Shaping a minibinder for an AbiEii/AbiGii family protein

The starting design is a 92-residue minibinder set against a DPANN-group nucleotidyl transferase of the AbiEii/AbiGii toxin family. Its opening loop and third and fourth helices lie along the target's helical surface and neighboring strands and loops. All structures here are modelled, so read every binding effect as a prediction, not a measurement.

Target sequence: MELWNEIVTEKSYNLLLELKKTSKFVLIGGWANWLYSQTAKSKDIDIYINFSDFFKLQNFFVSKGISINLNRKLNKYEVKTEEVDIDIYTPDHCNLIISCKDVFNKKMFKEMNGFGVVLPEVLLILKLNAEIQRHETIKGFKDRIDILSLLQKVKFDKNLLFKLSKEYGVDLGLIRQIIKESSKEYSYFFQDSENIRELKKFKLSLLKEMQPLF

Starting binder: FVFNLGSLDDLKKFLKEVFKRMKEKLGEGVGEEGRKLAEKLNKIIEEYEKKLDATDDEEEKEELMDELIDKVFEVLHKFFDNNNRDLFEFLQ

In silico complex, binder last:
């Protein structure tokens, strides 16, 4: 499924707005990416949260007859609604390469449009790690689109990216590989053949901007 | 199960409910380990009770309560994880 249904992404965003009213959390994943890039909306919600706010989510979902469930295999909490899935990462249950504890203790987030959102360098590291794990899947295809959109729209602190890459063991060389080897992913940025020249300029621009990280 | 953790009294009521459910669902099998858990939680609560009494700043009180809740839940989660259970599943 290459494109999310617009009705589903609208319902996902409306739920995200309700969650914002009930608790403080730090947004990651597709919605965080969309806040930075405006390229692709998300159907799912992915958040880091501390315990002092997690029980507020518990109360919210219980009032709607919905349970928060622990996925022990993936070490995360999940909420499954009819159309929107929510992944919740807590200090005790987090399978992300950057732990929930680190995000809050090192303040790896900022406020954006009324949301707590991970820093774009953190989001990029998380997306690169996810792409490595699921490269051959439709989710890996989406990860590459999200990565390319961040590279286009965000001016990264390269020193911070180096620090994060070293600390969490994510190879920044993957960025070069994604820029060079993506193909159908670029159809989300450009029209077909009439944009071949613009595509080459886009790739060269991204490679030049990111070259110091290689 | 819905709970309010906005005050020290609310937190104490929540912990009483947790221990009540531990006794009902787990029985006397949690005896010594349950007592050690209660002792650890009481020590944390006593520490924060002193900090809360030492300030009249409402914003500082909220920060202290958030910190206390985070520490209490960290201890509870570790206890239940060590017993192959999840705290929130257990409370449901």
């Amino acid at each position: 499924m290459e494109l999310w249904n617009e009705i589903v992404t609208e319902k996902s965003y409306n739920l995200l707005l309700e969650l914002k009213k009930t608790s403080k959390f730090v947004l990651i994943g597709g919605w965080a990416n969309w806040l930075y890039s405006q390229t692709a909306k998300s159907k799912d919600i992915d958040i880091y949260i501390n315990f002092s706010d997690f029980f507020k989510l518990q109360n919210f979902f219980v009032s709607k007859g919905i349970s928060i469930n622990l996925n022990r295999k993936l070490n995360k909490y999940e909420v499954k609604t009819e159309e929107v899935d929510i992944d919740i990462y807590t200090p005790d249950h987090c399978n992300l390469i950057i732990s929930c504890k680190d995000v809050f203790n090192k303040k790896m987030f900022k406020e954006m449009n009324g949301f707590g959102v991970v820093l774009p360098e953190v989001l990029l590291i998380l997306k690169l790690n996810a792409e490595i794990q699921r490269h051959e899947t439709i989710k890996g295809f989406k990860d590459r689109i999200d990565i390319l959109s961040l590279l286009q729209k965000v001016k990264f602190d390269k020193n911070l990216l180096f620090k994060l890459s070293k600390e969490y063991g994510v190879d920044l060389g993957l960025i070069r590989q994604i820029i060079k080897e993506s193909s159908k992913e670029y159809s989300y940025f450009f029209q077909d053949s009439e944009n071949i020249r613009e595509l080459k300029k886009f790739k060269l621009s991204l490679l030049k901007e990111m070259q110091p990280l290689f | 199960f819905v709970f309010n953790l906005g005050s020290l009294d609310d937190l104490k009521k929540f912990l009483k409910e947790v221990f009540k459910r531990m006794k009902e669902k787990l029985g006397e099998g949690v005896g010594e380990e349950g007592r050690k858990l209660a002792e650890k939680l009481n020590k944390i609560i006593e520490e924060y009770e002193k900090k809360l009494d030492a300030t009249d700043d409402e914003e500082e009180k909220e920060e202290l309560m958030d910190e206390l809740i985070d520490k209490v839940f960290e201890v509870l989660h570790k206890f239940f994880d060590n017993n192959n259970r999840d705290l929130f599943e257990f409370l449901q």

Residues are the binder's unless assigned to the target. Each step mutates the working design, the best so far.

1. Asp70 hydrogen-bonds to the backbone of target Phe51 and Ser52, and Phe88 rests against target Phe54 and Tyr77. Do p.Asp70Ser and p.Phe88Glu weaken or strengthen the association? They greatly weaken it, by prediction. No reliable binding arrangement emerges; placing a charge among aromatic rings is probably costly.

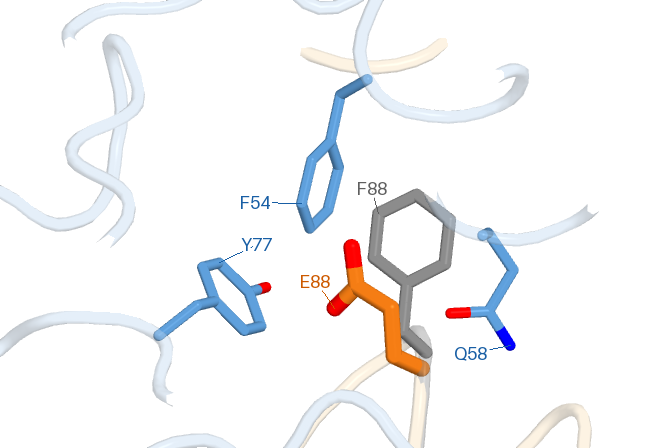
p.Phe88Glu overlaid on the earlier pose by target Phe54, Gln58 and Tyr77, with the old side chain gray, the new orange and the target blue. Throughout, dashed lines are the polar contacts of just the one model drawn; some don't hold up in repeat predictions, and the text doesn't count them.

2. Ile69, in helix 3, touches target Ser52 and Phe55, while Glu89, in helix 4, forms a salt bridge with target Arg72. Would ordering p.Ile69Ser with p.Glu89Asp give a better binder? No, a predicted worse one. Its placement is uncertain, and both shorter side chains may fall short of their partners.

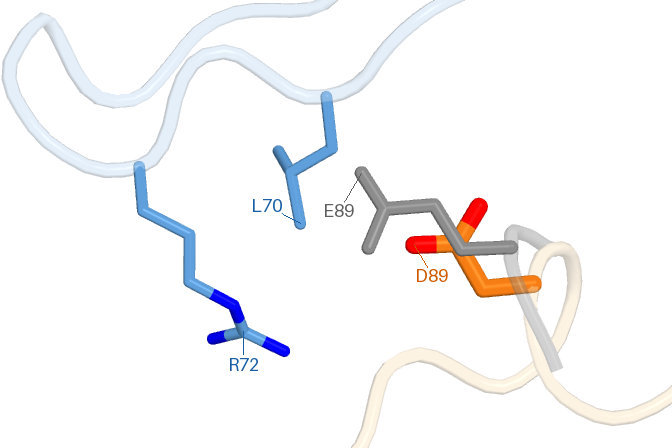
p.Glu89Asp beside target Leu70 and Arg72.

3. Asp81 sits near the like-charged target Asp92, and Asp86 touches target Leu70 and hydrogen-bonds to target Tyr77. Do p.Asp81Gly and p.Asp86Lys, together with p.Ile69Leu by target Phe55, undermine the working design? Yes, severely in the prediction. No dependable pose remains; lysine cannot accept a hydrogen bond as aspartate can, which may contribute.

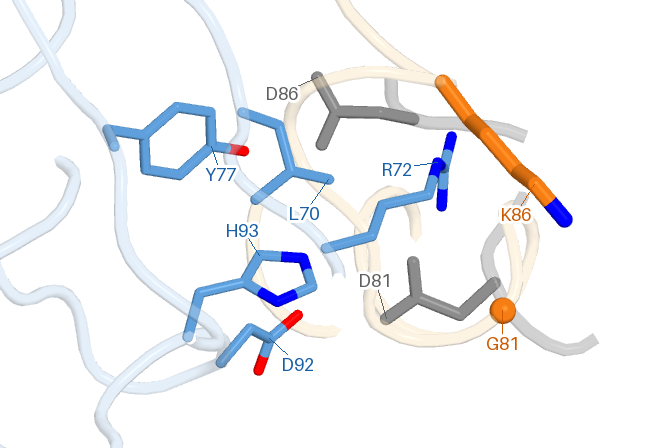
p.Asp86Lys and p.Asp81Gly overlaid on the earlier pose near target Arg72, Tyr77 and Asp92.

4. Phe1 grazes target Gln58, Asn59 and Val62, Ile69 meets target Phe55, and Glu89 pairs with target Arg72. What consequence do p.Phe1Val, p.Ile69Lys and p.Glu89Arg have? Predicted binding becomes weaker. The model cannot place this variant securely, perhaps because one positive charge faces a ring and another faces arginine.

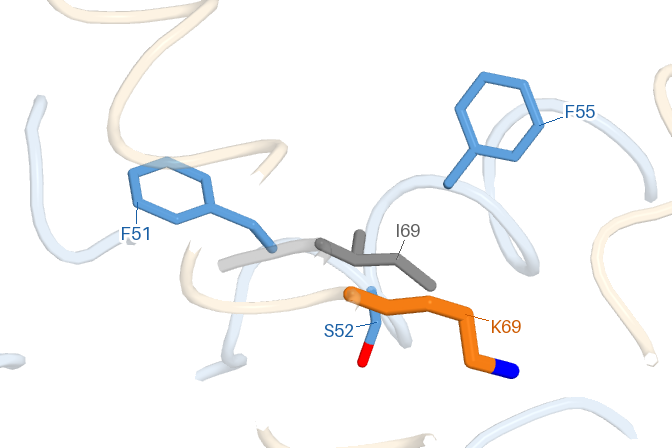
p.Ile69Lys near target Phe51, Ser52 and Phe55.

5. Leu26, in helix 1, has no lasting target contact; His77, in helix 3, leans on target Phe51 and Asp92. True or false: would p.Leu26Met with p.His77Gln boost affinity? True, predicted affinity goes up, and both are kept. Gln77 still touches target Asp92 and adds a hydrogen bond to target Tyr77, making its flexible amide the likelier cause. Asp70 and Phe88 also gain contacts.

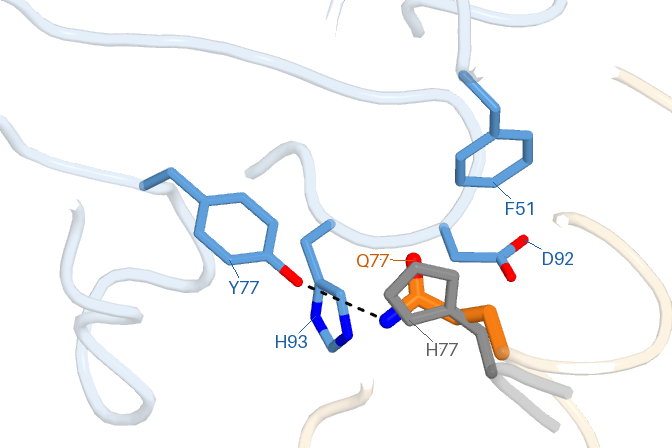
p.His77Gln among target Phe51, Tyr77, Asp92 and His93.

6. Glu74 touches target Phe51, Gln77 bonds to target Tyr77, and Gln92 to the backbone of target Ile68. Is combining p.Glu74Ser, p.Gln77Glu and p.Gln92Phe a gain, a loss or neutral? A large predicted loss, with no trustworthy pose. Glu77 may repel target Asp92, and a phenyl ring cannot hydrogen-bond like an amide.

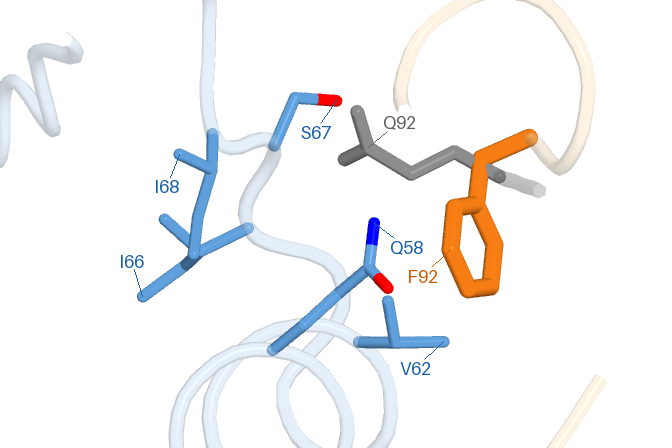
p.Gln92Phe overlaid on the earlier pose by target Gln58, Val62 and Ile68.

7. Lys78 brushes target Asp92, and the terminal Gln92 contacts target Gln58 and Ile68. Do p.Lys78Thr and p.Gln92Arg weaken or strengthen the association? They weaken it in the model. Arg92 loses the backbone hydrogen bond, and Phe3 and Leu91 leave target Phe55, suggesting that glutamine helps seat this end.

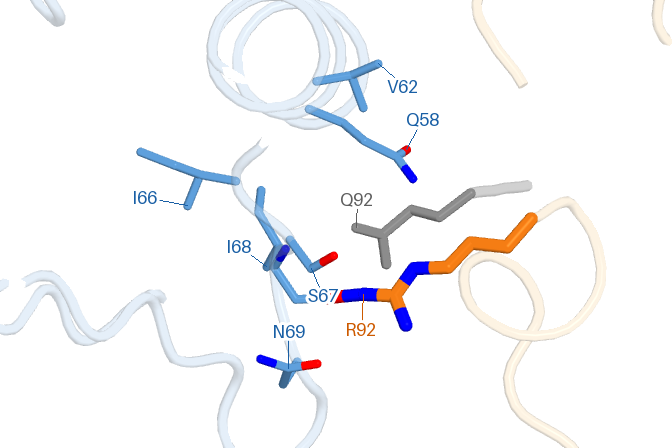
p.Gln92Arg beside target Gln58, Ser67, Ile68 and Asn69.

8. Ile69 now rests on target Ser52, and Leu91 on target Phe55. Would ordering p.Ile69Tyr with p.Leu91Ala give a better binder? No, one predicted to be far worse. No convincing complex forms; tyrosine may crowd the helix while alanine leaves a gap.

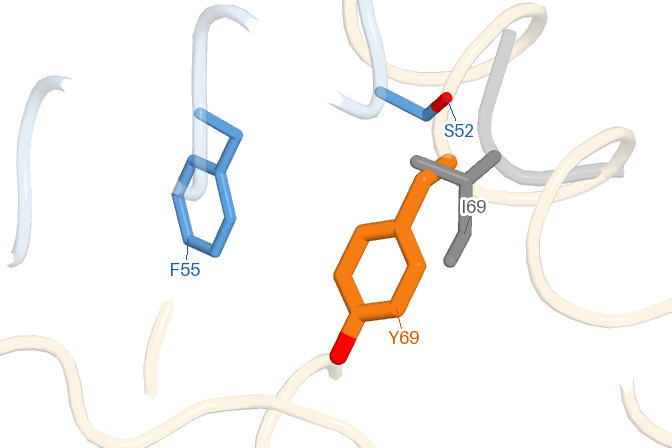
p.Ile69Tyr near target Ser52 and Phe55.

9. Asn84, in the loop before helix 4, only skims target Arg72. Does p.Asn84Gly undermine the working design? No, it is predicted to build on it, and is kept. The unchanged contacts do not explain this, though glycine may ease the turn.

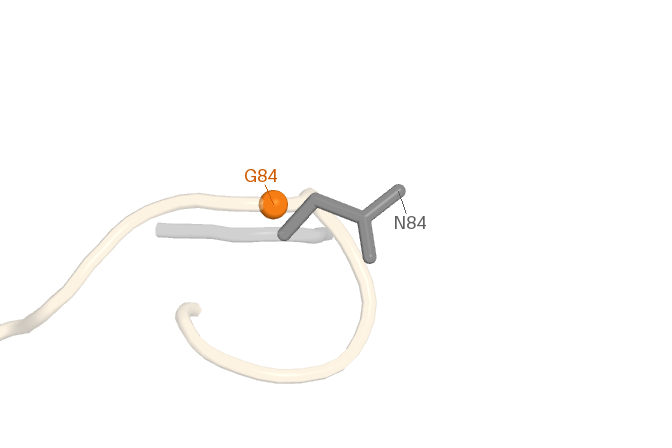
p.Asn84Gly, with no target residue close enough to draw.

10. Phe3 and Leu91 flank target Phe55, and Asp81 now hydrogen-bonds to target His93. What consequence do p.Phe3Tyr, p.Asp81Asn and p.Leu91Ile have? Predicted binding becomes stronger, and all carry forward. Tyr3 and Ile91 preserve the packing, while Gln92 reaches target Val62. Asn81 gives up the hydrogen bond but removes a negative charge near target Asp92, which may help; no mutation can be credited alone.

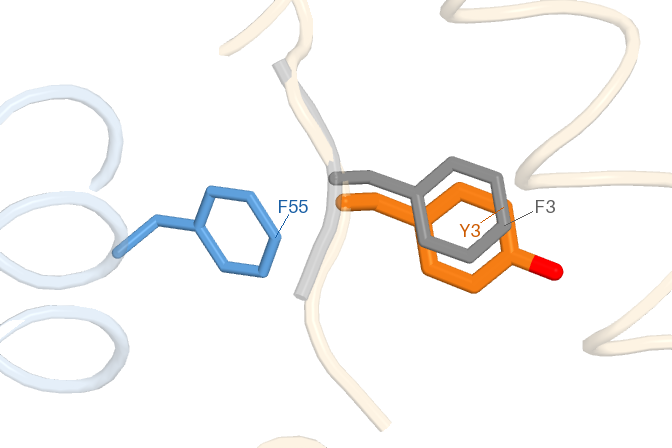
p.Phe3Tyr against target Phe55.

11. Phe73, in helix 3, lies against target Phe51 and Phe55, and Gly84 skims target Arg72. True or false: would p.Phe73Tyr with p.Gly84Gln boost affinity? False; predicted affinity drops sharply. Tyr73 keeps both ring contacts, but Glu74 and Gln92 lose packing. The hydroxyl may fit poorly, or the loop may need glycine.

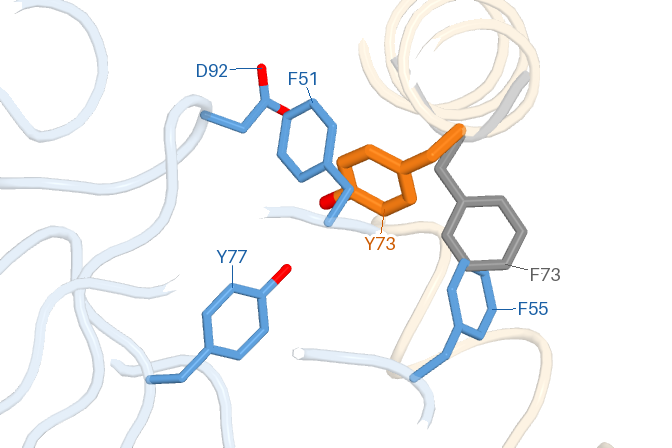
p.Phe73Tyr among target Phe51, Phe55, Tyr77 and Asp92.

12. Leu5, in the opening loop, touches target Phe55, and Asn81 grazes target Asp92 and His93. Is p.Leu5Phe with p.Asn81His a gain, a loss or neutral? A predicted loss. Phe5 keeps its contact, and His81 packs closer and hydrogen-bonds to target His93, so the contacts leave the decline unexplained.

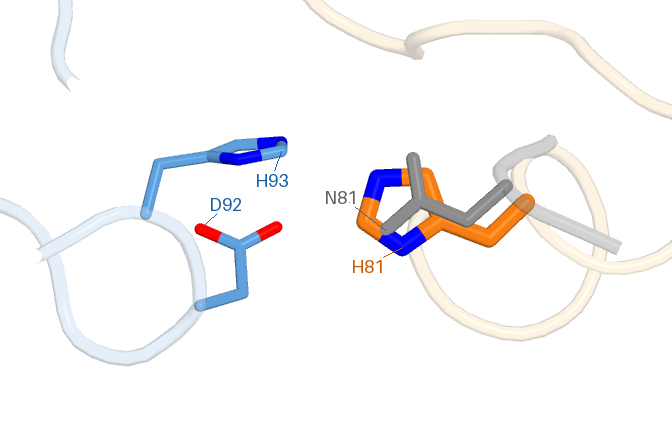
p.Asn81His beside target Asp92 and His93.

13. Glu74 touches target Phe51, Arg85 brushes target Arg72, and Glu89 meets target Leu70 and Arg72. Do p.Glu74Trp, p.Arg85Ser and p.Glu89Asp weaken or strengthen the association? The prediction is that they weaken it. Trp74 spreads to target Pro91, Asp92 and Lys101, and Ser85 makes a backbone hydrogen bond with target Arg72. Asp89, however, loses contact, again suggesting insufficient reach.

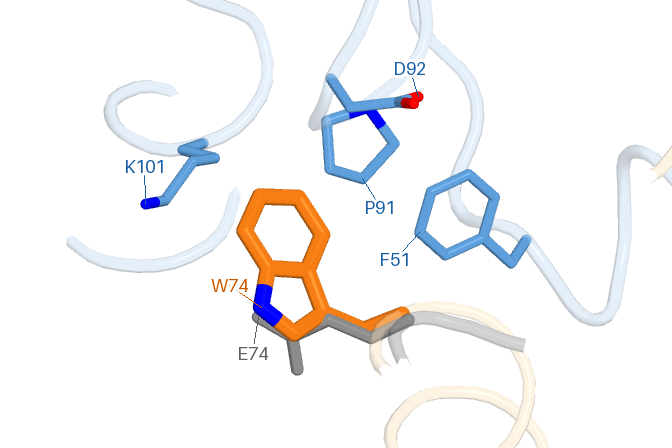
p.Glu74Trp near target Phe51, Pro91, Asp92 and Lys101.

14. Phe88 nestles among target Phe51, Phe54, Phe55, Gln58 and Tyr77, Gln92 bonds to target Ile68, and Arg85 brushes target Arg72. Would ordering p.Arg85Ser, p.Phe88Leu and p.Gln92Met give a better binder? No, a much worse one by prediction. Leu88 misses target Phe51 and Phe55, and Met92 disengages. Hydrophobicity alone apparently replaces neither ring nor amide.

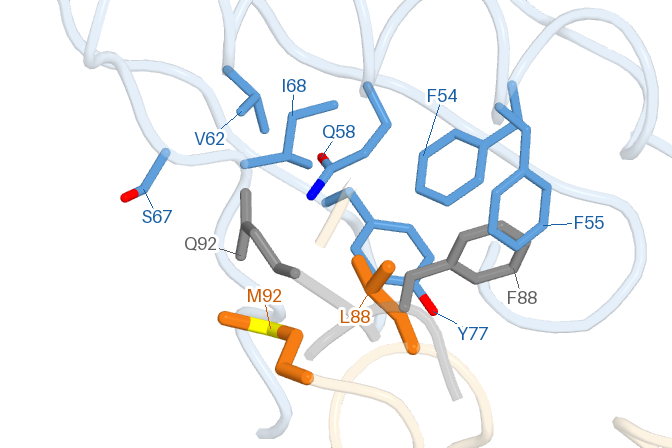
p.Phe88Leu and p.Gln92Met near target Phe54, Phe55, Gln58, Ile68 and Tyr77.

15. Val2 touches target Asn59 and Val62, Gln77 bonds to target Tyr77, and Phe88 fills the aromatic pocket. Do p.Val2Ser, p.Gln77Tyr and p.Phe88Asn undermine the working design? Yes, heavily in the model. No credible pose survives, plausibly because small, polar asparagine cannot fill that pocket.

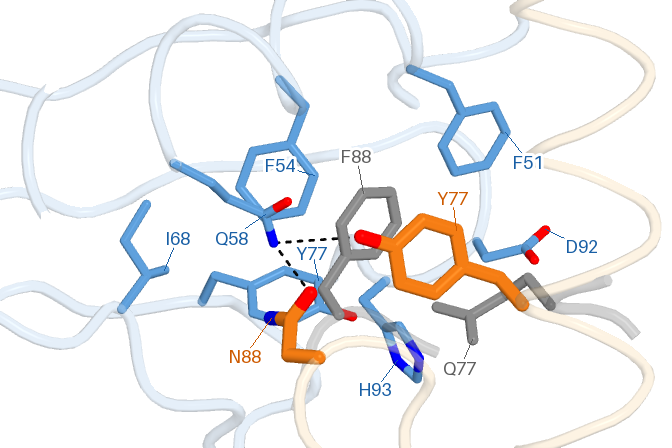
p.Phe88Asn and p.Gln77Tyr near target Phe51, Phe54, Tyr77 and Asp92.

16. Phe1 has no persistent contact, Arg85 brushes target Arg72, and Glu89 forms a salt bridge with it. What consequence do p.Phe1Gln, p.Arg85Leu and p.Glu89Gln have? Predicted binding becomes stronger, and all are kept. Gln89 retains glutamate's length and its contact with target Leu70, trading the bridge for a hydrogen bond to the backbone of target Ile68. Asp66 gains a salt bridge with target Lys56, and Leu85 may also relieve repulsion from target Arg72.

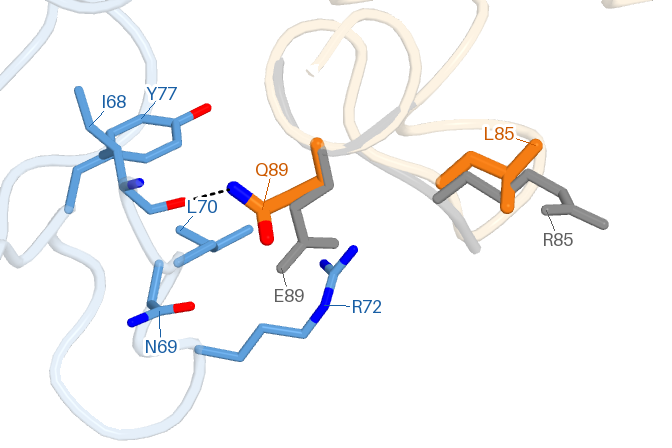
p.Glu89Gln and p.Arg85Leu near target Ile68, Leu70 and Arg72.

17. Tyr3 touches target Phe55, Phe73 touches target Phe51 and Phe55, and Leu85 skims target Arg72. True or false: would p.Tyr3Arg, p.Phe73Gly and p.Leu85Phe boost affinity? False; predicted affinity stays about level, and none is adopted. Arg3 keeps the backbone hydrogen bond to target Asn59. Ring packing at positions 3 and 73 fades, but Ile69 and Gln77 move onto target Phe55 and Phe51, perhaps compensating.

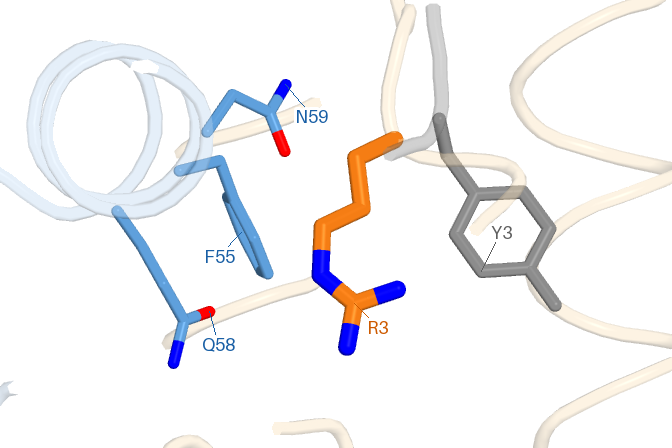
p.Tyr3Arg beside target Phe55, Gln58 and Asn59.

The overall best design comes from step 16 and includes the mutations of steps 5, 9 and 10. It is predicted to bind far better than the start, with a confidently modelled interface.

Final binder: QVYNLGSLDDLKKFLKEVFKRMKEKMGEGVGEEGRKLAEKLNKIIEEYEKKLDATDDEEEKEELMDELIDKVFEVLQKFFNNNGLDLFQFIQ

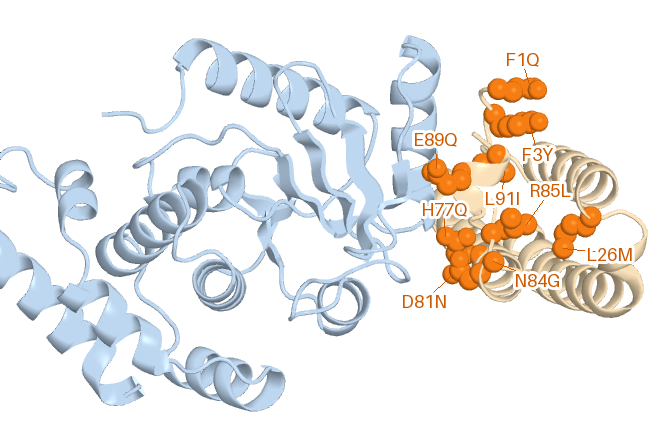
The final complex, with the target pale blue, the binder pale orange and side chains changed from the start as orange spheres.

What does this target want? The predictions favor covering its aromatic patch with phenylalanine at binder position 88, supported by hydrophobic Leu5, Ile69 and Ile91. The rings at positions 3 and 73 appear more negotiable. Around the patch, they favor neutral amides: Gln77 and Asn81 by target Asp92, and Gln89 and Gln92 reaching the backbone of target Ile68. Asp70 and Asp86 supply hydrogen bonds to target Ser52 and Tyr77, Asp66 pairs with target Lys56, and glycine suits loop position 84.

The predictions discourage replacing Phe88, Ile69 or Gln92, shortening position 89, and putting like charges beside target Asp92 or Arg72, although these warnings rest on combined mutations. Extra contacts from bulkier side chains do not by themselves promise stronger predicted binding.